The target is the bifunctional NMN adenylyltransferase/Nudix hydrolase of Hartmannibacter diazotrophicus, or a domain of it: MGDWPVMPRLGVSAAVWHAGRLLLVRRGKAPYAGLWSLPGGHVEAGELLADAARREVLEECGLSIETVGVPSLLESVRHDGDGHLAAHYVIAVFAGRLVGSDAIHAGDDAEEAGWHEPEVLSILPHTPGLLRYAFEARDKLPDEACP

The starting binder is an antibody Fv: VH: DVQLQESGPSLVKPSQTLSLTCSVTGDSINIDRWSWIRKFPGNRLEYMGFVQIDGYTSYNPSLKSRISITRDTSKNQYYLDLNSVTTEDTATYYCANIFGLYWGQGTLVTVSA VL: DIVLTQSPATLSVTPGNSVSLSCRASQSVYMFLHWYQQKSHESPRLLIKYRKKRVSGIPSRFSGSGSGTDFTLSINSVETEDFGMYFCQQNFDDHHTFGGGTKLEIK

In silico complex, binder last:
């Protein structure tokens, strides 16, 4: 997608918790190919952020969710080796609660998807900041927030 | 069993680059995340950073301008480069996997004129 | 940085007595708090992971508790082999940090 000019891109992701486990997908594309991350993607023209988050979870994992609360914002600005702007993302990270079946069907851009116990997150190679956003989301979910 | 071994100089002059190697046996460096940690005189531990399977790194913000952690999967080794060292960088340097189950024995590096 | 503050800095104990070591985090680290032991001339050894889970081979006299920002390592009936440094460490943030350590020494 357009290397020049680099424009801010709007994205969404969802930290979906169910039965004490977090929904993760393994990325198939750069950046961070092979790393585990929250399901998510670009917001389409005319699409509300929560609708985008629900759509991405459905497309990537085959799951239906509802979003809870105000999303956290992740901003990522990356420069290349010459100091030129290479990417700029603003991503709304939603807390998600499963609606219906927990049976995963990994989709388009994900190599793999799964429910993961929190302890595994410190072992799995994952995208930067994953734990912070995942647990901020868990705090918004009544059934999951109690330690 | 997994074993880690640090190697490199024990003495480095101020303003030079400290370069260390961690050799890993018993497991592939592709399947875990690999760290450098140092222990200062006075028993304070400092996490320096890690490298993982795609070459992605995370560095201690206080070292970010001076540190590089790289790997060579064909040799099953990973490396620490710390630029522009001062006497305050004198420490015992350890390599370890990210979760801290496997540690090298540590190597003392002294920074002195 | 997530700052971990350990207290006391030094703890003198007669073998057979029990002790508790404190670790306080500057912000919640949830369950991602771990305890290490380091004896003289040795590498650190992981004792307790995720606040309270003993690593295989660690004696049952070691236990951990706490959550969020306040954590405790307890050693029931300290043995002579237990003297050394104890560190807490968090890996909740990508920048992992250690506490300043508690030295456990013979009284």
């Amino acid at each position: 997608m357009g290397d020049w000019p680099v424009m801010p891109r709007l994205g969404v992701s969802a930290a979906v918790w169910h039965a004490g486990r977090l929904l993760l997908v393994r990325r198939g594309k750069a950046p961070y190919a092979g790393l585990w991350s929250l399901p998510g993607g670009h917001v389409e023209a005319g699409e509300l952020l929560a609708d985008a988050a629900r759509r991405e979870v459905l497309e990537e994992c085959g799951l239906s969710i509802e979003t809870v609360g105000v999303p956290s914002l992740l901003e990522s600005v990356r420069h290349d080796g010459d100091g030129h702007l290479a990417a700029h993302y603003v991503i709304a990270v939603f807390a998600g609660r499963l609606v219906g079946s927990d049976a995963i069907h990994a989709g388009d851009d994900a190599e793999e998807a799964g429910w993961h116990e929190p302890e595994v997150l410190s072992i799995l190679p994952h995208t930067p900041g994953l734990l912070r956003y995942a647990f901020e989301a868990r705090d918004k979910l009544p059934d999951e927030a109690c330690p | 069993d997994v074993q880690l071994q640090e190697s490199g100089p024990s003495l480095v002059k101020p303003s030079q680059t400290l370069s260390l190697t961690c050799s890993v046996t018993g497991d592939s460096i592709n399947i875990d995340r690999w760290s450098w940690i140092r222990k200062f005189p006075g028993n304070r531990l400092e996490y320096m950073g890690f490298v993982q399977i795609d070459g992605y790194t995370s560095y201690n913000p206080s070292l970010k301008s001076r540190i590089s952690i790289t790997r060579d999967t064909s040799k099953n080794q990973y490396y620490l480069d710390l630029n522009s060292v001062t006497t305050e960088d004198t420490a015992t340097y350890y390599c370890a996997n990210i979760f801290g189950l496997y540690w090298g024995q540590g190597t003392l590096v002294t920074v002195s004129a | 940085d997530i700052v971990l503050t350990q207290s006391p800095a030094t703890l003198s104990v007669t073998p057979g007595n029990s002790v508790s070591l404190s670790c306080r985090a500057s912000q919640s680290v949830y369950m991602f708090l771990h305890w290490y032991q380091q004896k003289s001339h040795e590498s650190p050894r992981l004792l307790i992971k995720y606040r309270k889970k003993r690593v295989s081979g660690i004696p049952s006299r070691f236990s951990g508790s706490g959550s969020g920002t306040d954590f405790t390592l307890s050693i029931n009936s300290v043995e002579t082999e237990d003297f050394g440094m104890y560190f807490c460490q968090q890996n909740f943030d990508d920048h992992h940090t250690f506490g300043g350590g508690t030295k456990l020494e013979i009284k």

Each chain is numbered sequentially; binder residues carry VH or VL, and unprefixed residues belong to the target. The site combines a loop running from S122 to G129, the nearby Y32 and L35, and a helical surface where P118, L131 and F135 lie among the charged E119, R132 and D139. VH meets the loop, Y32 and L35, while VL mainly covers the helices. All structures and binding effects here are inferred by computation rather than observed.

## Round 1: VH R33N and Q52W

VH R33 in CDR-H1 hydrogen-bonds to the S122 backbone, and VH Q52 in CDR-H2 rests on L35 and P125. Introduced together, R33N and Q52W improve the predicted affinity, and both enter the running best.

The asparagine bonds to the I123 backbone, the tryptophan lies along L124, P125 and H126, and VH Y56 trades its P128 contact for L35 and a bond to the Y32 backbone. The broad indole plausibly covers the loop better, though neither substitution can be credited alone.

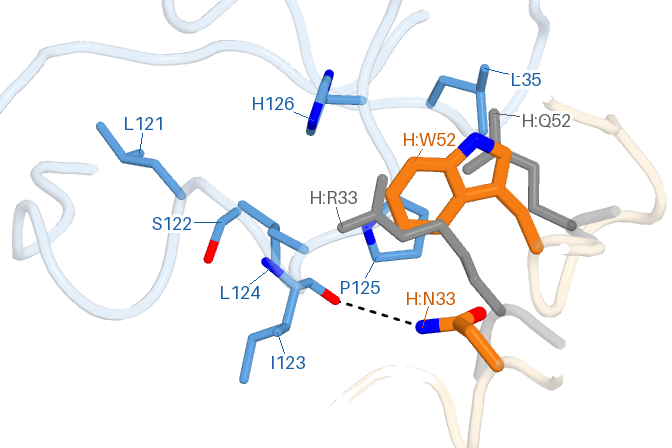
VH R33N and Q52W near L35 and S122 to H126, with old side chains gray, new ones orange and target residues blue. Each close-up shows one of several predicted models, with close polar atoms joined by dashes; only those that persist from model to model count as bonds in the text.

## Round 2: VL D94I

VL D94 in CDR-L3 touches P128 and hydrogen-bonds to the G129 backbone. If D94I is tested, it should come out far behind the running best.

Isoleucine only grazes H126. Its side chain cannot hydrogen-bond, which probably costs an anchor on this loop.

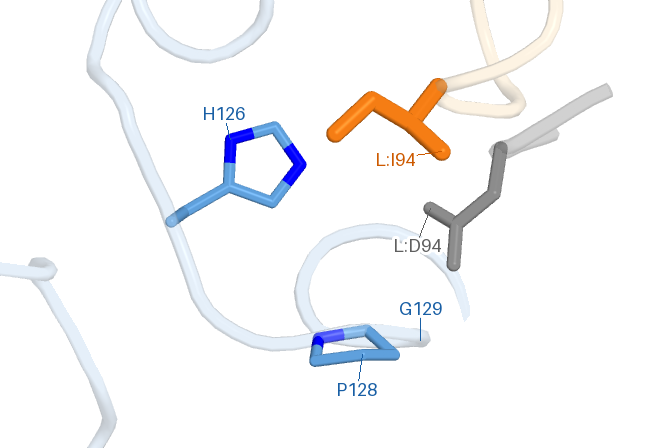
VL D94I beside H126, P128 and G129.

## Round 3: VL M31F

VL M31 in CDR-L1 sits against P118 and F135. Calculations indicate that M31F is roughly neutral toward complex formation, so methionine stays.

Phenylalanine keeps both contacts and adds E119. Either hydrophobic side chain seems adequate here.

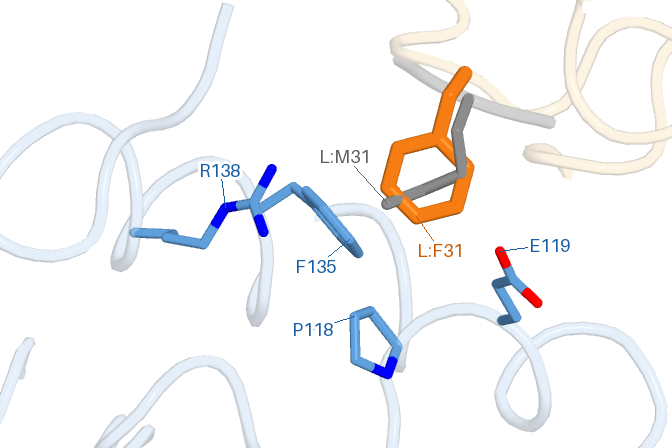
VL M31F beside P118, E119 and F135.

## Round 4: VL Y30G and D94E

VL Y30 in CDR-L1 lies against F135 and D139 and hydrogen-bonds to the latter, while VL D94 holds P128 and G129. With Y30G and D94E, the modelled hold on the target loosens greatly.

No reliable pose emerges. Glycine removes the ring and glutamate lengthens the acidic side chain, and either could be responsible.

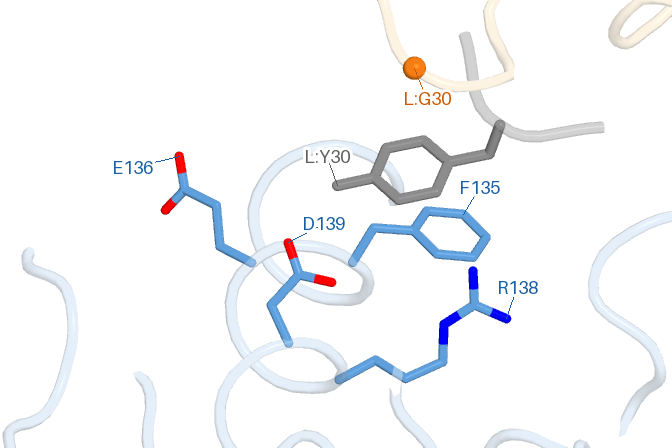
VL Y30G beside F135 and D139.

## Round 5: VL F32R

VL F32 in CDR-L1 nestles against S122, L131 and F135. Edited by F32R, the binder is expected to bind much less strongly.

The complex cannot be modelled with confidence. A charged group is probably costly to bury against leucine and phenylalanine.

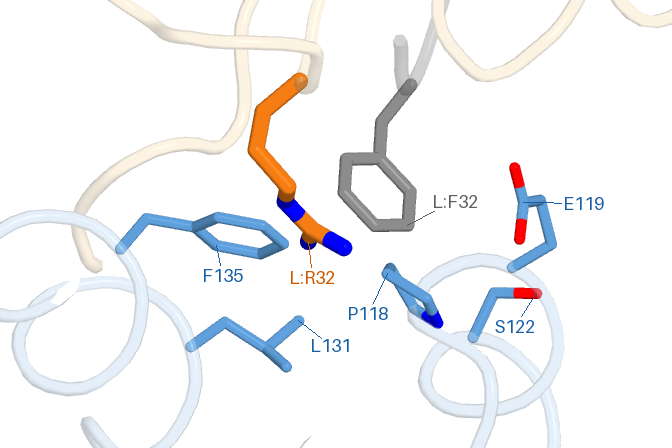
VL F32R beside S122, L131 and F135.

## Round 6: VL Y50L

VL Y50 in CDR-L2 leans on E119 and hydrogen-bonds to its backbone. Introducing Y50L lowers the computed affinity.

Leucine still touches E119 but loses the bond, and the VH Y56 bond to Y32 also goes. Packing alone apparently cannot replace the tyrosine's polar contact.

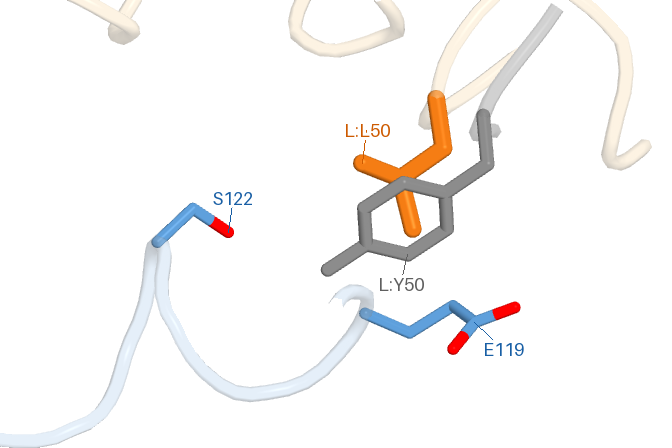
VL Y50L beside E119 and S122.

## Round 7: VH I98W

VH I98 in CDR-H3 contacts I123. If tested, I98W should fall behind the running best.

Tryptophan reaches S122 as well as I123, but VH Y56 gives up L35 and its Y32 bond for P128, and VL K53 stops packing against E119. The added bulk may shift the fit elsewhere.

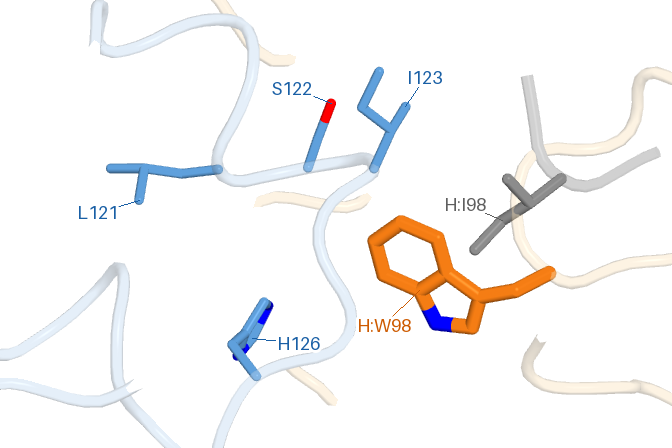
VH I98W beside S122 and I123.

## Round 8: VL F32H

The VL F32 ring spans S122, L131 and F135. By calculation, F32H disfavors complex formation.

Histidine keeps L131 and F135 but loses S122. Its smaller, more polar ring seems a partial stand-in, which would explain a milder penalty than arginine's.

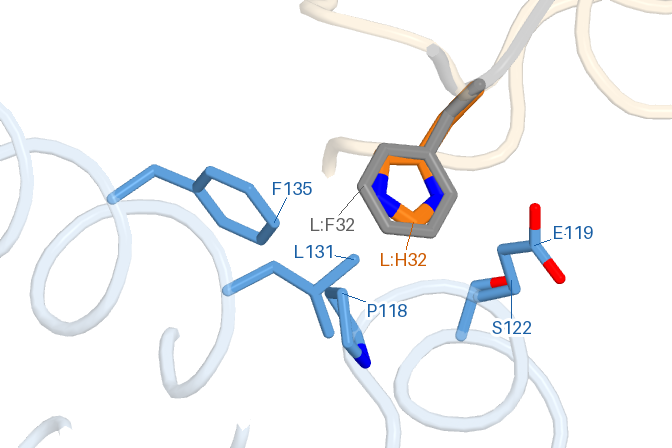
VL F32H beside S122, L131 and F135.

## Round 9: VL Y30M

VL Y30 supplies both packing against F135 and a hydrogen bond to D139. With Y30M, the binder's predicted grip loosens sharply.

The model settles on no dependable pose. Methionine is hydrophobic but has neither a flat ring nor a hydroxyl, suggesting that hydrophobicity is not enough.

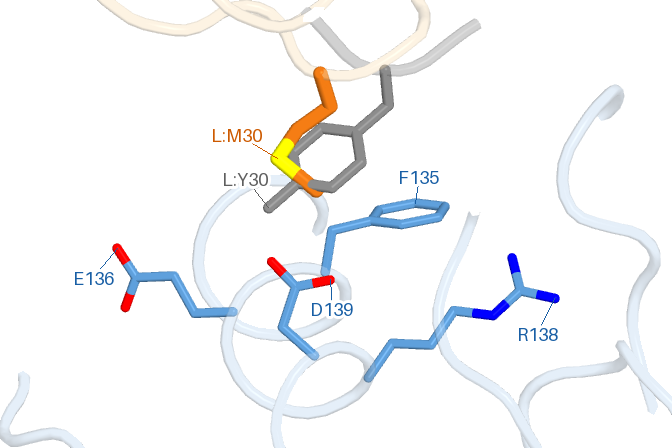
VL Y30M beside F135 and D139.

## Round 10: VL Y30S

Y30S puts a small hydroxyl-bearing residue where VL Y30 meets F135 and D139. So edited, the binder is predicted to bind far less strongly.

Serine merely brushes F135 and misses D139, while VL M31 also leaves F135. A hydroxyl on so short a side chain probably lacks the reach.

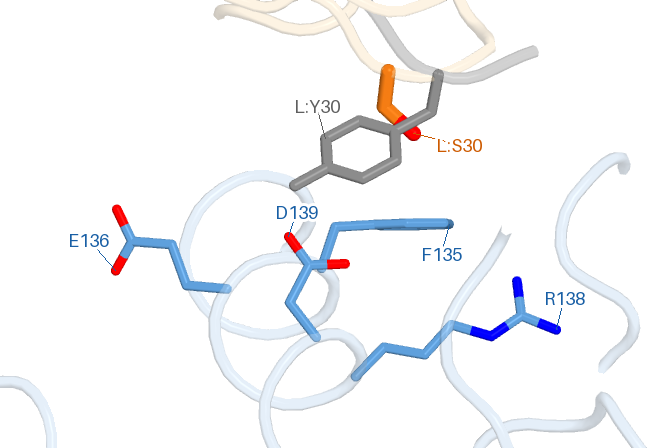
VL Y30S beside F135 and D139.

## Round 11: VL F32Y and D94T

VL F32 touches S122, L131 and F135, and VL D94 engages P128 and G129. Together, F32Y and D94T compromise the predicted affinity.

Tyrosine keeps the ring's contacts and adds a bond to the P118 backbone, whereas threonine only skims H126. Losing the G129 bond may outweigh that gain, in keeping with round 2, but the effects are not separated.

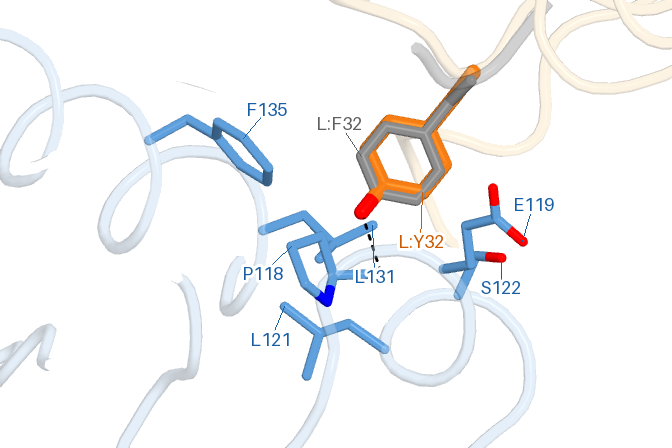
VL F32Y beside P118, S122, L131 and F135.

## Round 12: VH Y56M and VL Y30F

VH Y56 in CDR-H2 rests on Y32 and L35 and bonds to the Y32 backbone, while VL Y30 meets F135 and D139. In a test, Y56M with Y30F should trail the running best by a wide margin.

The pose is uncertain. Both chains lose a hydroxyl, so this round cannot show whether phenylalanine alone would serve at VL 30.

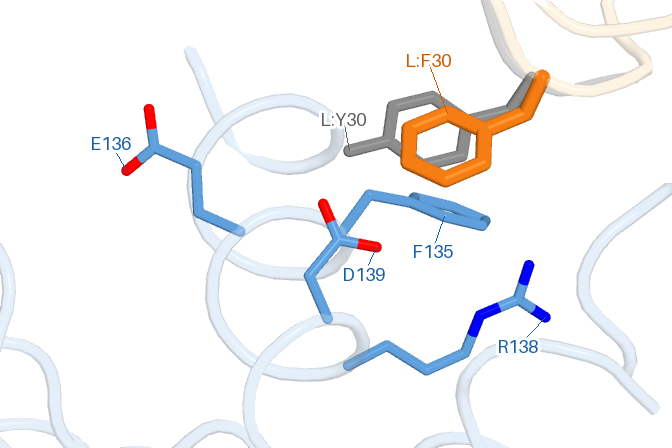
VL Y30F, laid onto the earlier design's pose, beside F135 and D139.

## Round 13: VL Y30L

Y30L places a branched aliphatic side chain where VL Y30 contacts F135 and D139. Calculations indicate that it strongly disfavors the complex.

Again there is no trustworthy pose. Taken with methionine and serine, leucine suggests a need for tyrosine's ring, its far-reaching hydroxyl, or both.

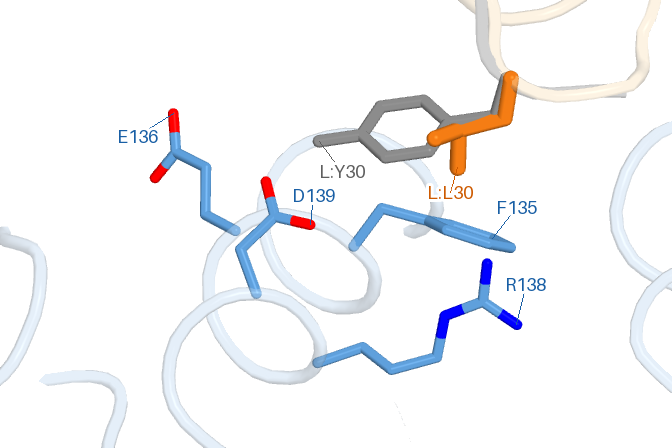
VL Y30L, laid onto the earlier design's pose, beside F135 and D139.

## Round 14: VH W52S and VL F32L

VH W52 covers L124, P125 and H126, and VL F32 covers S122, L131 and F135. With W52S and F32L, the computed hold becomes much weaker.

Serine retains only P125 and leucine only F135, and VL F92 loses F135. Shrinking both aromatics probably removes more packing than a new bond from VL R51 to the P147 backbone can repay.

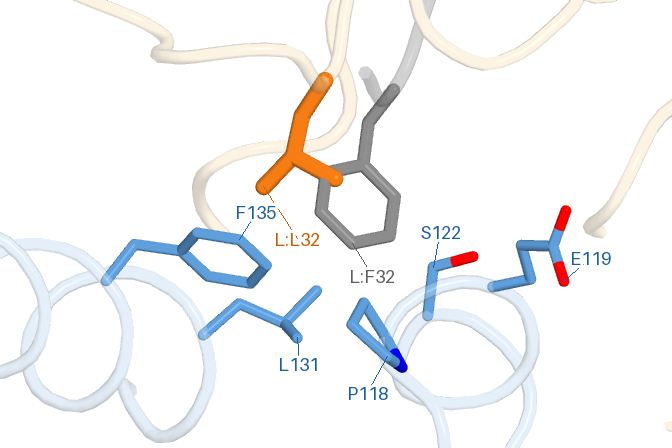
VL F32L beside S122, L131 and F135.

## Round 15: VH W52M and VL F32Y

W52M and F32Y replace the same two aromatics, on the L124 to H126 stretch and on S122, L131 and F135 respectively. The edited binder is expected to bind less strongly.

Tyrosine again bonds to the P118 backbone, but methionine touches only P125. Reduced loop coverage is a likely cause, although VL F32Y has no solo trial to clear it.

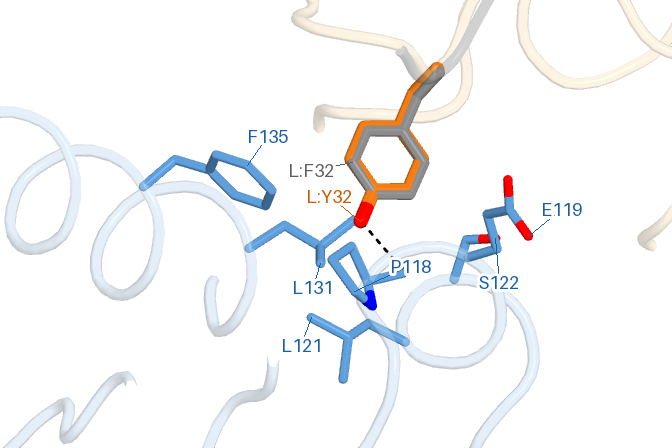
VL F32Y beside P118, S122, L131 and F135.

## Round 16: VH Y56P and VL Y50R

VH Y56 and VL Y50 bond to the backbones of Y32 and E119 respectively, and pack against those residues. Introducing Y56P and Y50R reduces the modelled affinity.

Both new residues keep the packing but lose the bonds. VL K53 also loses its salt bridge to E119, so a second positive charge may simply compete with the first.

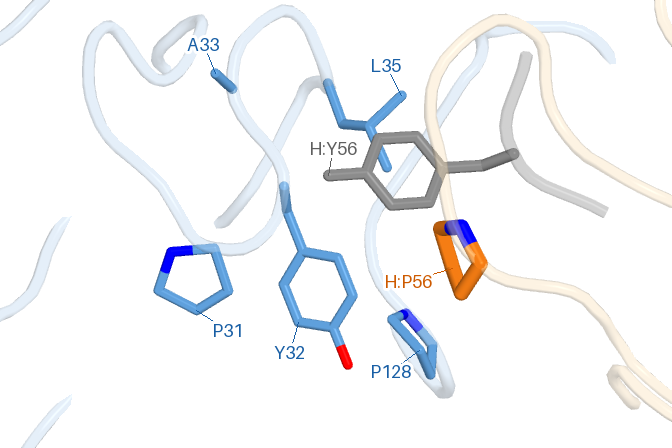
VH Y56P beside Y32, A33 and L35.

## Round 17: VH F99A

VH F99 in CDR-H3 contacts I123. If F99A is tested, it should come out ahead of the running best, and it is carried forward.

Alanine still touches I123, so the contacts do not explain the gain. Relief of crowding is one possibility.

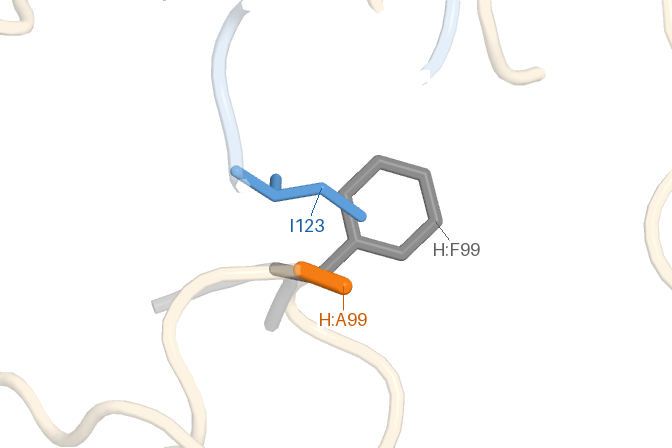
VH F99A beside I123.

## What the predictions favor

The best design overall carries VH R33N, Q52W and F99A, and is predicted to bind far better than the start: VH: DVQLQESGPSLVKPSQTLSLTCSVTGDSINIDNWSWIRKFPGNRLEYMGFVWIDGYTSYNPSLKSRISITRDTSKNQYYLDLNSVTTEDTATYYCANIAGLYWGQGTLVTVSA VL: DIVLTQSPATLSVTPGNSVSLSCRASQSVYMFLHWYQQKSHESPRLLIKYRKKRVSGIPSRFSGSGSGTDFTLSINSVETEDFGMYFCQQNFDDHHTFGGGTKLEIK

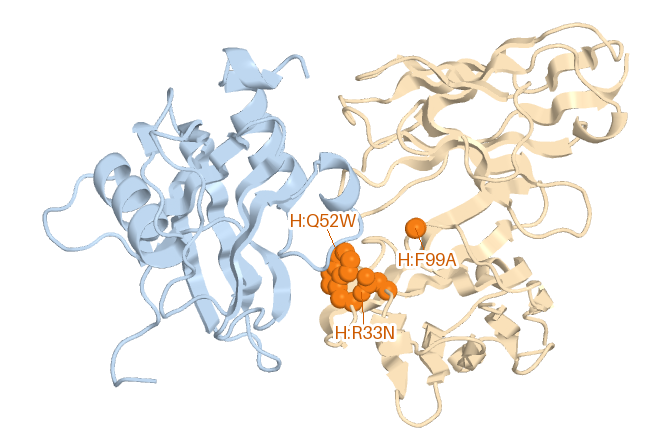
The final complex, with the target pale blue, the binder pale orange and side chains changed from the start as orange spheres.

On the helices, the predictions favor aromatics around F135: tyrosine at VL 30, which also bonds to D139, and phenylalanine at VL 32. VL F92 shares this patch but is untested, and VL 31 accepts methionine or phenylalanine. Small or aliphatic residues at VL 30 fare poorly, as do arginine and histidine at VL 32.

Along the loop, they favor tryptophan at VH 52 paired with asparagine at VH 33. Near I123 they prefer modest size, with isoleucine over tryptophan at VH 98 and alanine over phenylalanine at VH 99.

They also favor keeping the hydrogen bonds to the target's backbone from VL Y50 and VL D94, where aliphatic replacements are best avoided. The same may hold for VH Y56, which bonds to A33 in the final model, though its evidence comes only from paired substitutions.